# Recognition of a grass thioredoxin by an antibody Fv

The surface this antibody covers surrounds the redox-active Trp-Cys-Gly-Pro-Cys motif of a thioredoxin from the PACMAD clade of grasses. It combines exposed hydrophobic side chains, loop backbone and a rim of charges. No binding measurements enter this account; every structure and effect is predicted.

Target sequence: MASEEGQVIACHTKAEFESQMNKAKDAGKLVVIDFTASWCGPCRFIAPVFVELAKKFTNAIFLKVDVDELKEVAAEYKIEAMPSFIFIKNGNKVDTIVGARKEEILAKVEQHAATASA

Starting antibody: VH: QVHLVQSGAEVKEPGSSVTVSCKASGGTFRKFSISWVRQAPGQGLEWMGGIILTFEKITSAQRFQGRVTFTADESTTTVYMDLSSLRSDDTAVYYCARNANFFGFRPNSDDDDDLNSWGQGTLVTVSS VL: EIVMTQSPATLSLSSGERATLSCRASRSVEPFLAWYQQKPGQAPRLLIYDASNRATGFSARFAGSGSGTEFTLTISSLQSEDSAIYYCQQLFEFPPFTFGQGTKVEIK

Predicted complex (target, then binder):
């Protein structure tokens, strides 16, 4: 049984992806989406970092989408390079990072996961 | 195995344009990322830009923006580089390469030979 | 853009010696660093990818190491066919994916 630690949720269908997006929106949580592919070396490099961020920021939802598996979702978000990290709040894109930019990803997660009332 | 064959050498006047073709065989063309690298006589390698065929995404080094573009024709599995407003310091050998641009050098296939997929080079000479 | 600086410019050694080539990045490129070998009149060949993975077709005499800003290519026992120019390239930040200026390796 998984612990209370956060985890990266791999979305294998569009329905699964939209379910996670709706859940996060209803809960008012930040969503961070890792758009990736199996053939992408930098994507494999950053994947453990993303897992650690998910464990640390349990008040955010961390999703992984393979662009070859979910081409429709990748097209919707206009993914043109990988890895790409899309930050969503209340159903709206609030930030984008292109590349395996470990320090920048951490800073953006910290920025967008913070709330004035927390 | 992926093979890249480029068009032949060209001699051009200043102010004109050149098109260099790069025909790919082997592999799955739509999954290619093709980069272009040039080398002036006696000089090092200079990355110019390329095309990510999966996304039809073009990128180029800032110094070439406005002068270079990249296109692809899936039916002939050919990528093209067009460089305009040529000047004498554009004299170089131009290479296409199927290797990492955005994504590193790890292709989807287990074919390590894809990591050596450079075209033979195309000499473009711009008369001074 | 990230500047890649190679040293030395030329490395002249006897057959059988150990060659050590350096590549420094102006900012961290993590392990996203490639090495290429180029012989006269030929296209470059990928030698090392992701800093330390040797491409197929190169002898175990070639080894890459490093991460962050400091990278090294070592040729453990220099052979005559290793005479070439070696380039590093960062694949972390674009555009451009910057090359170093090259290190020429010669056999005395």
């Amino acid at each position: 049984m998984a612990s209370e630690e956060g985890q990266v949720i791999a979305c294998h269908t569009k329905a699964e992806f939209e379910s996670q997006m709706n859940k996060a929106k209803d809960a008012g949580k930040l969503v961070v989406i890792d758009f990736t592919a199996s053939w992408c070396g930098p994507c494999r490099f950053i994947a453990p970092v993303f897992v650690e961020l998910a464990k640390k920021f349990t008040n955010a939802i961390f999703l992984k989408v393979d662009v070859d598996e979910l081409k429709e979702v990748a097209a919707e978000y206009k993914i043109e390079a990988m890895p790409s990290f899309i930050f969503i709040k209340n159903g709206n894109k609030v930030d984008t990072i292109v590349g395996a930019r470990k320090e920048e990803i951490l800073a953006k997660v910290e920025q967008h996961a913070a709330t004035a009332s927390a | 195995q992926v093979h890249l064959v480029q068009s032949g050498a060209e001699v051009k006047e200043p102010g004109s344009s050149v098109t260099v073709s790069c025909k790919a065989s082997g592999g799955t063309f739509r999954k290619f990322s093709i980069s272009w690298v040039r080398q002036a006589p006696g000089q090092g390698l200079e990355w110019m830009g390329g095309i990510i065929l999966t996304f039809e995404k073009i990128t180029s080094a800032q110094r070439f923006q406005g002068r270079v573009t990249f296109t692809a024709d899936e039916s002939t599995t050919t990528v093209y580089m067009d460089l305009s407003s040529l000047r004498s310091d554009d004299t170089a050998v131009y290479y296409c390469a199927r290797n990492a641009n955005f994504f590193g050098f790890r292709p989807n296939s287990d074919d390590d030979d894809d990591l050596n997929s450079w075209g033979q080079g195309t000499l473009v000479t711009v008369s001074s | 853009e990230i500047v890649m600086t190679q040293s030395p410019a030329t490395l002249s050694l006897s057959s059988g010696e150990r060659a050590t080539l350096s590549c420094r990045a102006s900012r961290s490129v993590e392990p996203f660093l490639a090495w290429y070998q180029q012989k006269p009149g030929q296209a470059p060949r990928l030698l090392i990818y992701d800093a330390s993975n040797r491409a197929t077709g190169f002898s175990a005499r070639f080894a890459g190491s490093g991460s962050g800003t400091e990278f090294t290519l070592t040729i453990s026992s220099l052979q005559s066919e290793d005479s070439a120019i070696y380039y590093c390239q960062q694949l972390f930040e674009f555009p451009p994916f910057t090359f170093g200026q090259g290190t020429k390796v010669e056999i005395k």

Numbering runs sequentially along each chain. Antibody residues are marked heavy or light, and all others belong to the target. Each variant is compared with the parent sequence, the best design so far.

## 1. Heavy 54 and 103, light 97

The substitutions are heavy p.Thr54Trp/p.Phe103Gln and light p.Phe97Tyr. Heavy Thr54 grazes Trp39, heavy Phe103 rests on Ala81 and Met82, and light Phe97 has no steady contact.

The short version: likely better binding, and this becomes the parent sequence. Heavy Trp54 spreads over Trp39, Val67, Asp68 and Lys71. Heavy Gln103 meets Pro42, Gly99 and Ala100, hydrogen bonding to the Ala100 backbone, while heavy Ile52 gains Ala81. Light Tyr97 remains unengaged. The broad indole and the polar amide may both contribute.

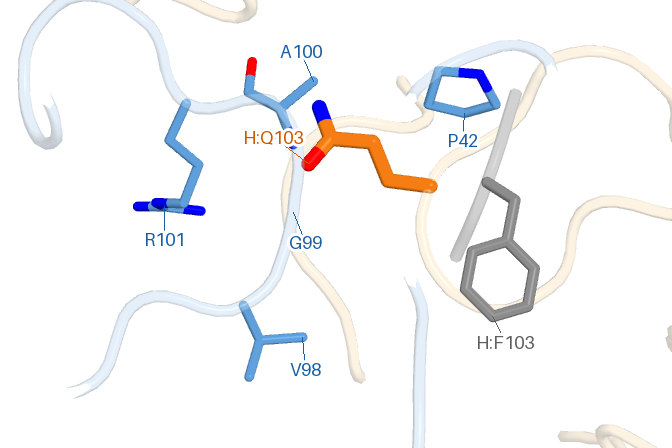
Heavy p.Phe103Gln near Pro42, Gly99 and Ala100, with the old side chain gray, the new one orange and target residues blue. Here and below, any dashes link polar atoms that lie close in one sampled model; the description keeps to bonds found in a majority of the models.

## 2. Heavy 55, 102 and 104, light 30

Heavy p.Phe55Ile/p.Phe102Asn/p.Gly104Tyr accompanies light p.Glu30Tyr. Heavy Phe55 covers Ile79 through Met82, heavy Phe102 brushes Pro42, and heavy Gly104 lacks steady contact. Light Glu30 hydrogen bonds to the Lys102 backbone, near the like-charged Glu103.

The variant is predicted to be strongly affinity-lowering. No reliable pose emerges, so losing the heavy Phe55 ring is only one possible cause.

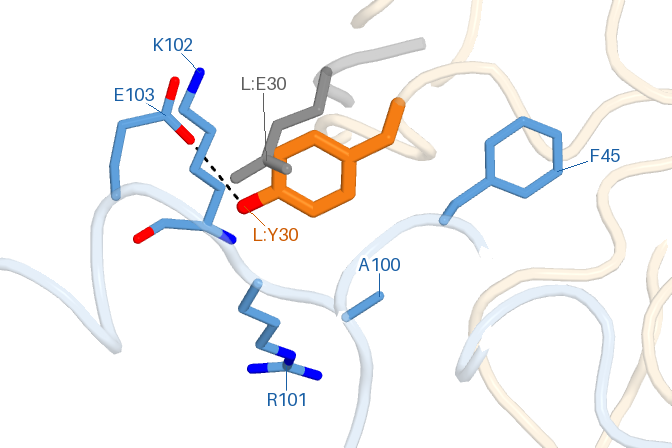
Light p.Glu30Tyr beside Arg101, Lys102 and Glu103.

## 3. Heavy 32 and 102

In heavy p.Phe32Leu/p.Phe102Tyr, the first position makes no lasting contact and the second only skims Pro42.

Predicted binding is improved, and both substitutions carry forward. Heavy Tyr102 lies against Trp39, while heavy Leu32 stays off the target. Heavy Lys31 gains a salt bridge to Asp68, and heavy Phe55 reaches Val67. The substitutions may act partly by repositioning their neighbours.

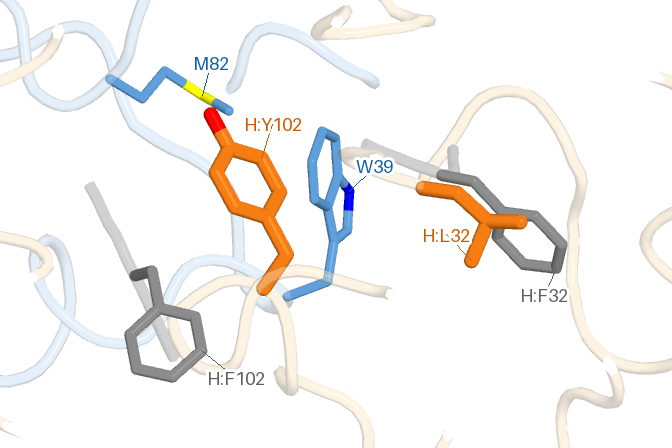
Heavy p.Phe32Leu/p.Phe102Tyr with Trp39 and Met82.

## 4. Heavy 52, light 92

Heavy p.Ile52Thr and light p.Phe92Asp alter residues that lean on Ala81 and Arg101, respectively.

In short, much worse binding is likely, and the complex cannot be modelled confidently. Although aspartate could in principle pair with arginine, both substitutions remove nonpolar surface that probably helps seat the antibody.

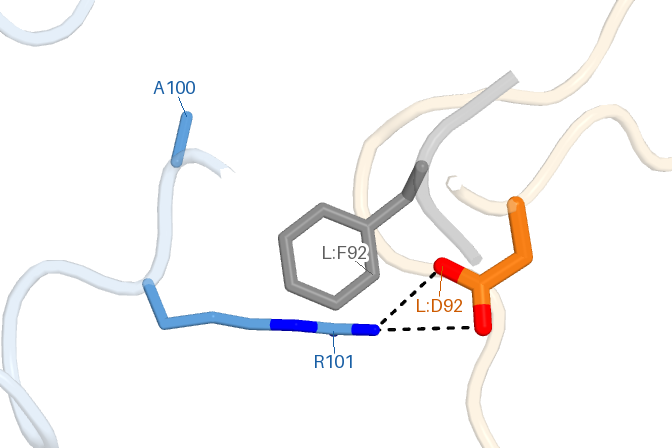
Light p.Phe92Asp near Ala100 and Arg101.

## 5. Heavy 31, 104 and 106, light 32

This variant combines heavy p.Lys31Arg/p.Gly104Asn/p.Arg106Gly with light p.Phe32Leu. Heavy Lys31 touches Trp39 and pairs with Asp68, heavy Gly104 shares a backbone hydrogen bond with Trp39, and heavy Arg106 is unengaged. Light Phe32 spans Pro42, Phe45 and Ala100.

The prediction marks it as affinity-lowering. Heavy Arg31 preserves the lysine's contacts, but heavy Asn104 loses the backbone bond and light Leu32 retains only Pro42. Heavy Phe105 gains Trp39, and light Arg27 approaches the like-charged Arg101. The lost bond and reduced coverage plausibly outweigh the added packing.

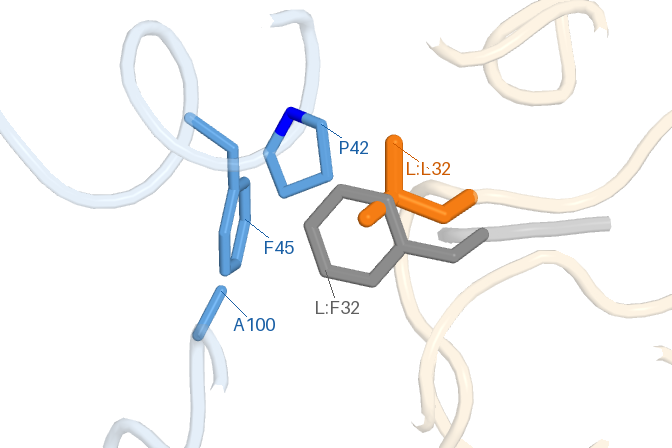
Light p.Phe32Leu against Pro42, Phe45 and Ala100.

## 6. Heavy 100, 106 and 107, light 94

Heavy p.Ala100Val/p.Arg106Asn/p.Pro107Asp and light p.Phe94Tyr all replace residues with no steady hold on the target.

Modelled binding is improved, making this the parent sequence. Heavy Val100 and light Tyr94 remain unengaged, heavy Asn106 grazes Asp68, and heavy Asp107 sits near that same negative charge. These contacts do not explain the gain; an altered conformation of the heavy CDR3 loop might.

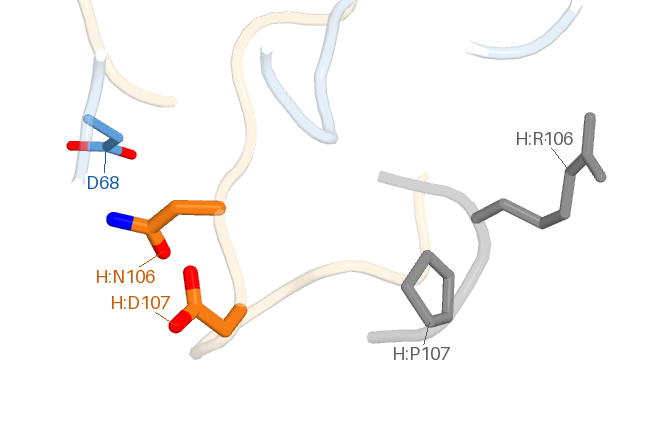
Heavy p.Arg106Asn/p.Pro107Asp near Asp68.

## 7. Heavy 55 and 101, light 31

Heavy p.Phe55Asp/p.Asn101Asp joins light p.Pro31Phe. Heavy Phe55 covers Val67 and Ile79 through Met82. Heavy Asn101 rests on Pro42 and bonds backbone to backbone with Gly41, while light Pro31 touches Phe45.

The upshot is likely far worse binding, in a different pose. Heavy Asp55 hydrogen bonds to Ser38, heavy Asp101 scarcely reaches Arg44, and light Phe31 still meets Phe45. A carboxylate is probably ill suited to the largely hydrophobic patch beside Glu80.

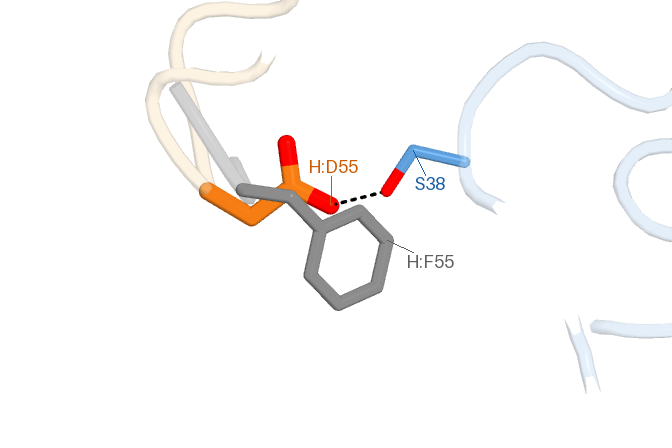
Heavy p.Phe55Asp with Ser38.

## 8. Heavy 31 and 103, light 31

The substitutions are heavy p.Lys31Val/p.Gln103Tyr and light p.Pro31Ser. Heavy Lys31 engages Trp39 and Asp68, and light Pro31 meets Phe45. In the current parent, heavy Gln103 hydrogen bonds to Arg44 and, through its backbone, to the Trp39 backbone.

The variant is computed to be sharply affinity-lowering, with no dependable pose. Valine cannot form the salt bridge, and serine offers Phe45 little nonpolar surface; either may matter.

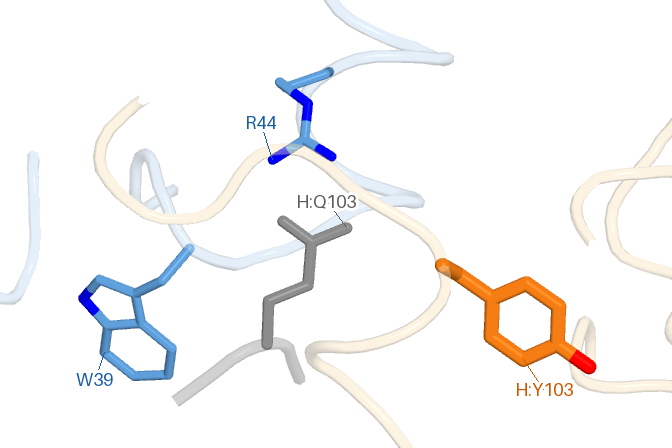
Heavy p.Gln103Tyr near Trp39 and Arg44.

## 9. Heavy 101, 102 and 106

In heavy p.Asn101Gln/p.Tyr102Ile/p.Asn106Glu, the first residue contacts Gly41 and Pro42, and the last skims Asp68. Heavy Tyr102 now packs against Trp39 and Met82 and hydrogen bonds to the Met82 backbone.

Predicted binding is severely impaired, and the docking is uncertain. Isoleucine has neither ring nor hydroxyl, and glutamate could add repulsion near Asp68.

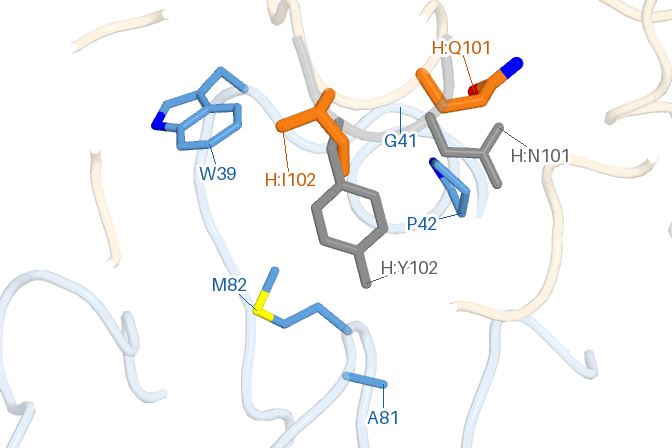
Heavy p.Asn101Gln/p.Tyr102Ile among Trp39, Gly41, Pro42 and Met82.

## 10. Heavy 101 and 102

Heavy p.Asn101Leu/p.Tyr102Phe removes polar groups from the residue contacting Gly41 and Pro42 and from the one bridging Trp39 and Met82.

The short version: likely much worse binding, without a credible pose. The missing hydroxyl may contribute, but earlier parents tolerate heavy Phe102. Leucine may also disturb the loop shape that presents its backbone to Gly41.

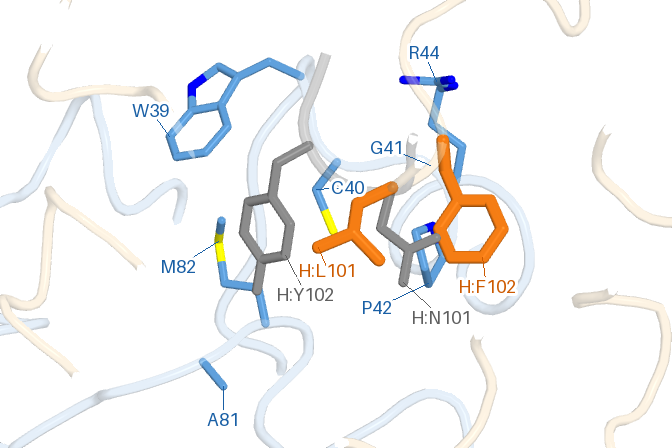
Heavy p.Asn101Leu/p.Tyr102Phe beside Trp39, Gly41, Pro42 and Met82.

## 11. Heavy 102, light 92

Heavy p.Tyr102Asp and light p.Phe92Leu replace rings lying against Trp39 and Met82, and against Arg101, respectively.

The variant is predicted to be strongly affinity-lowering. Heavy Asp102 only brushes Trp39, and light Leu92 hardly reaches Ala100 and Arg101. The heavy Lys31 salt bridge disappears, as do the backbone bonds of heavy Asn101 and heavy Gln103. The rings thus seem to support the polar contacts around them.

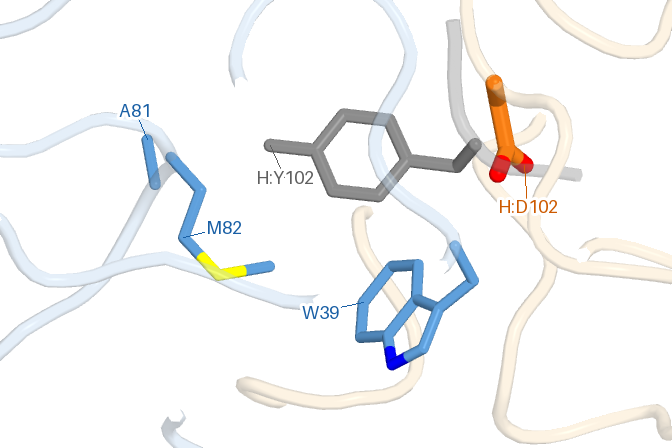
Heavy p.Tyr102Asp with Trp39, Ala81 and Met82.

## 12. Heavy 55 and 102, light 31

Heavy p.Phe55Tyr/p.Tyr102Leu comes with light p.Pro31Phe. Both heavy residues contact Met82, within their respective patches, and light Pro31 rests on Phe45.

Binding is expected to be greatly impaired, and no pose is convincing. The added hydroxyl at heavy 55 may be awkward to bury, but losing the heavy Tyr102 ring could suffice.

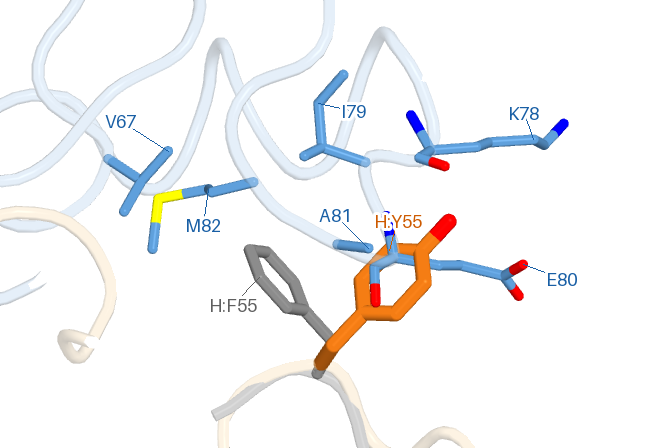
Heavy p.Phe55Tyr near Val67 and Lys78 through Met82.

## 13. Heavy 55, light 92 and 93

Heavy p.Phe55Arg is paired with light p.Phe92Ile/p.Glu93Asp. Heavy Phe55 occupies the Val67 and Ile79 patch. Light Phe92 packs against Arg101, which light Glu93 only grazes in this parent.

In brief, far worse binding is likely, with the placement unresolved. Even with Glu80 nearby, arginine probably replaces a hydrophobic ring poorly, and Arg101 also loses its aromatic partner.

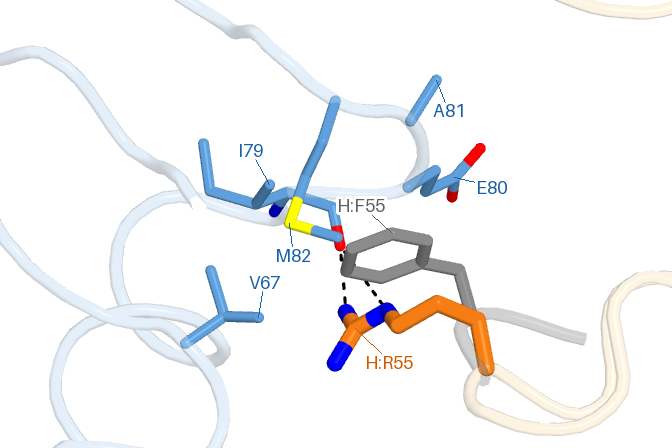
Heavy p.Phe55Arg with Val67 and Ile79 through Met82.

## 14. Heavy 31, 55, 103 and 104

Heavy p.Lys31Thr/p.Phe55Tyr/p.Gln103Trp/p.Gly104Asn alters the Asp68 salt bridge, the ring over Ile79, the hydrogen-bonding partner of Trp39 and Arg44, and a glycine now skimming Trp39.

The variant is computed to be markedly affinity-lowering and yields no trustworthy pose. Lost charge pairing and extra bulk near Trp39 are both plausible causes.

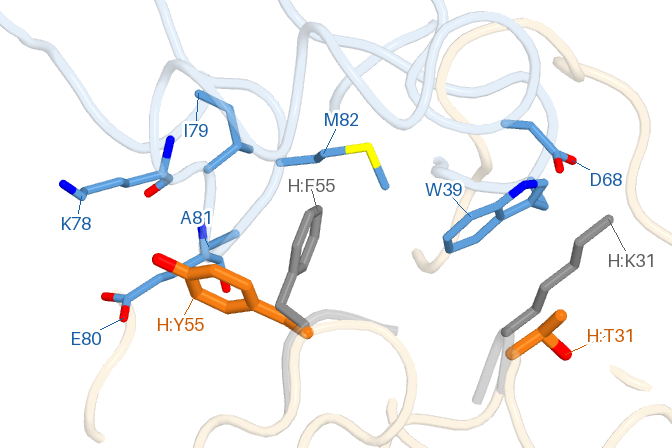
Heavy p.Lys31Thr/p.Phe55Tyr with Trp39, Asp68 and Lys78 through Met82.

## 15. Heavy 32, 54 and 102, light 93

Heavy p.Leu32Phe/p.Trp54Val/p.Tyr102His accompanies light p.Glu93Asp. Heavy Leu32 is unengaged, heavy Trp54 covers Trp39, Val67, Asp68 and Lys71, and heavy Tyr102 bridges Trp39 and Met82. Light Glu93 brushes Arg101.

Predicted binding is severely impaired. Heavy Phe32 stays off the target, heavy Val54 keeps only Trp39, and heavy His102 scarcely touches it. Heavy Lys31 loses its salt bridge, heavy Ile52 leaves Ala81, and the Trp39 backbone bond passes from heavy Gln103 to heavy Gly104. Light Asp93 gains Gly99 packing and an Arg101 salt bridge, which apparently cannot offset the lost aromatic coverage.

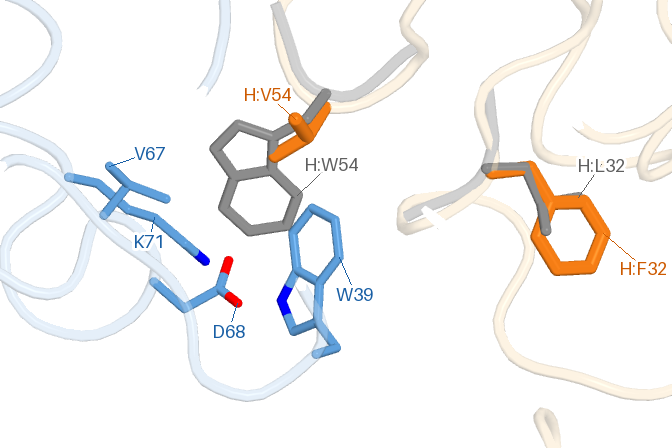
Heavy p.Leu32Phe/p.Trp54Val with Trp39, Val67, Asp68 and Lys71.

## The resulting antibody

The best design is variant 6, which includes the substitutions of variants 1 and 3. It is predicted to bind far better than the starting antibody, although confidence in its interface is only moderate.

Final sequence: VH: QVHLVQSGAEVKEPGSSVTVSCKASGGTFRKLSISWVRQAPGQGLEWMGGIILWFEKITSAQRFQGRVTFTADESTTTVYMDLSSLRSDDTAVYYCARNVNYQGFNDNSDDDDDLNSWGQGTLVTVSS VL: EIVMTQSPATLSLSSGERATLSCRASRSVEPFLAWYQQKPGQAPRLLIYDASNRATGFSARFAGSGSGTEFTLTISSLQSEDSAIYYCQQLFEYPPYTFGQGTKVEIK

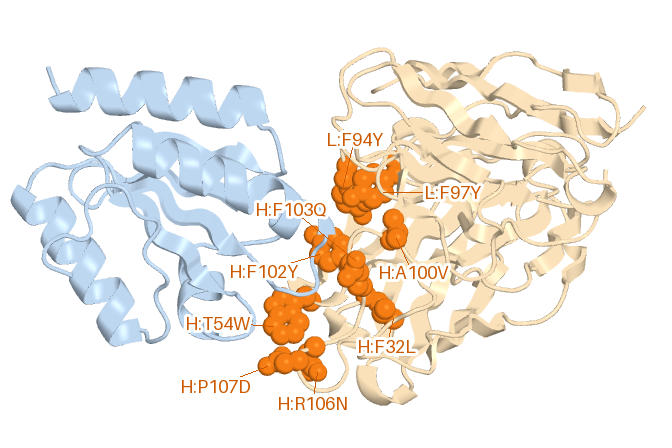
The final complex, with the target pale blue, the antibody pale orange and side chains that differ from the start as orange spheres.

## What this surface asks of a binder

The predictions favor aromatic coverage: heavy Trp54 across Trp39 and Val67, heavy Phe55 over Ile79 through Met82 with heavy Ile52 on Ala81, and heavy Tyr102 between Trp39 and Met82. Light Pro31 and light Phe32 cover Phe45, and light Phe92 lies against Arg101.

Around this core, the models favor positive side chains at heavy 31 and 57, facing Asp68 and Glu80, and amides at heavy 101 and 103, where the loop backbone bonds to Gly41 and Trp39.

Because substitutions always come in groups, these individual preferences are inferences. The predictions most consistently disfavor shrinking the contacting rings, replacing them with charges, or disturbing the heavy 101 to 104 segment that now fits against the active-site loop.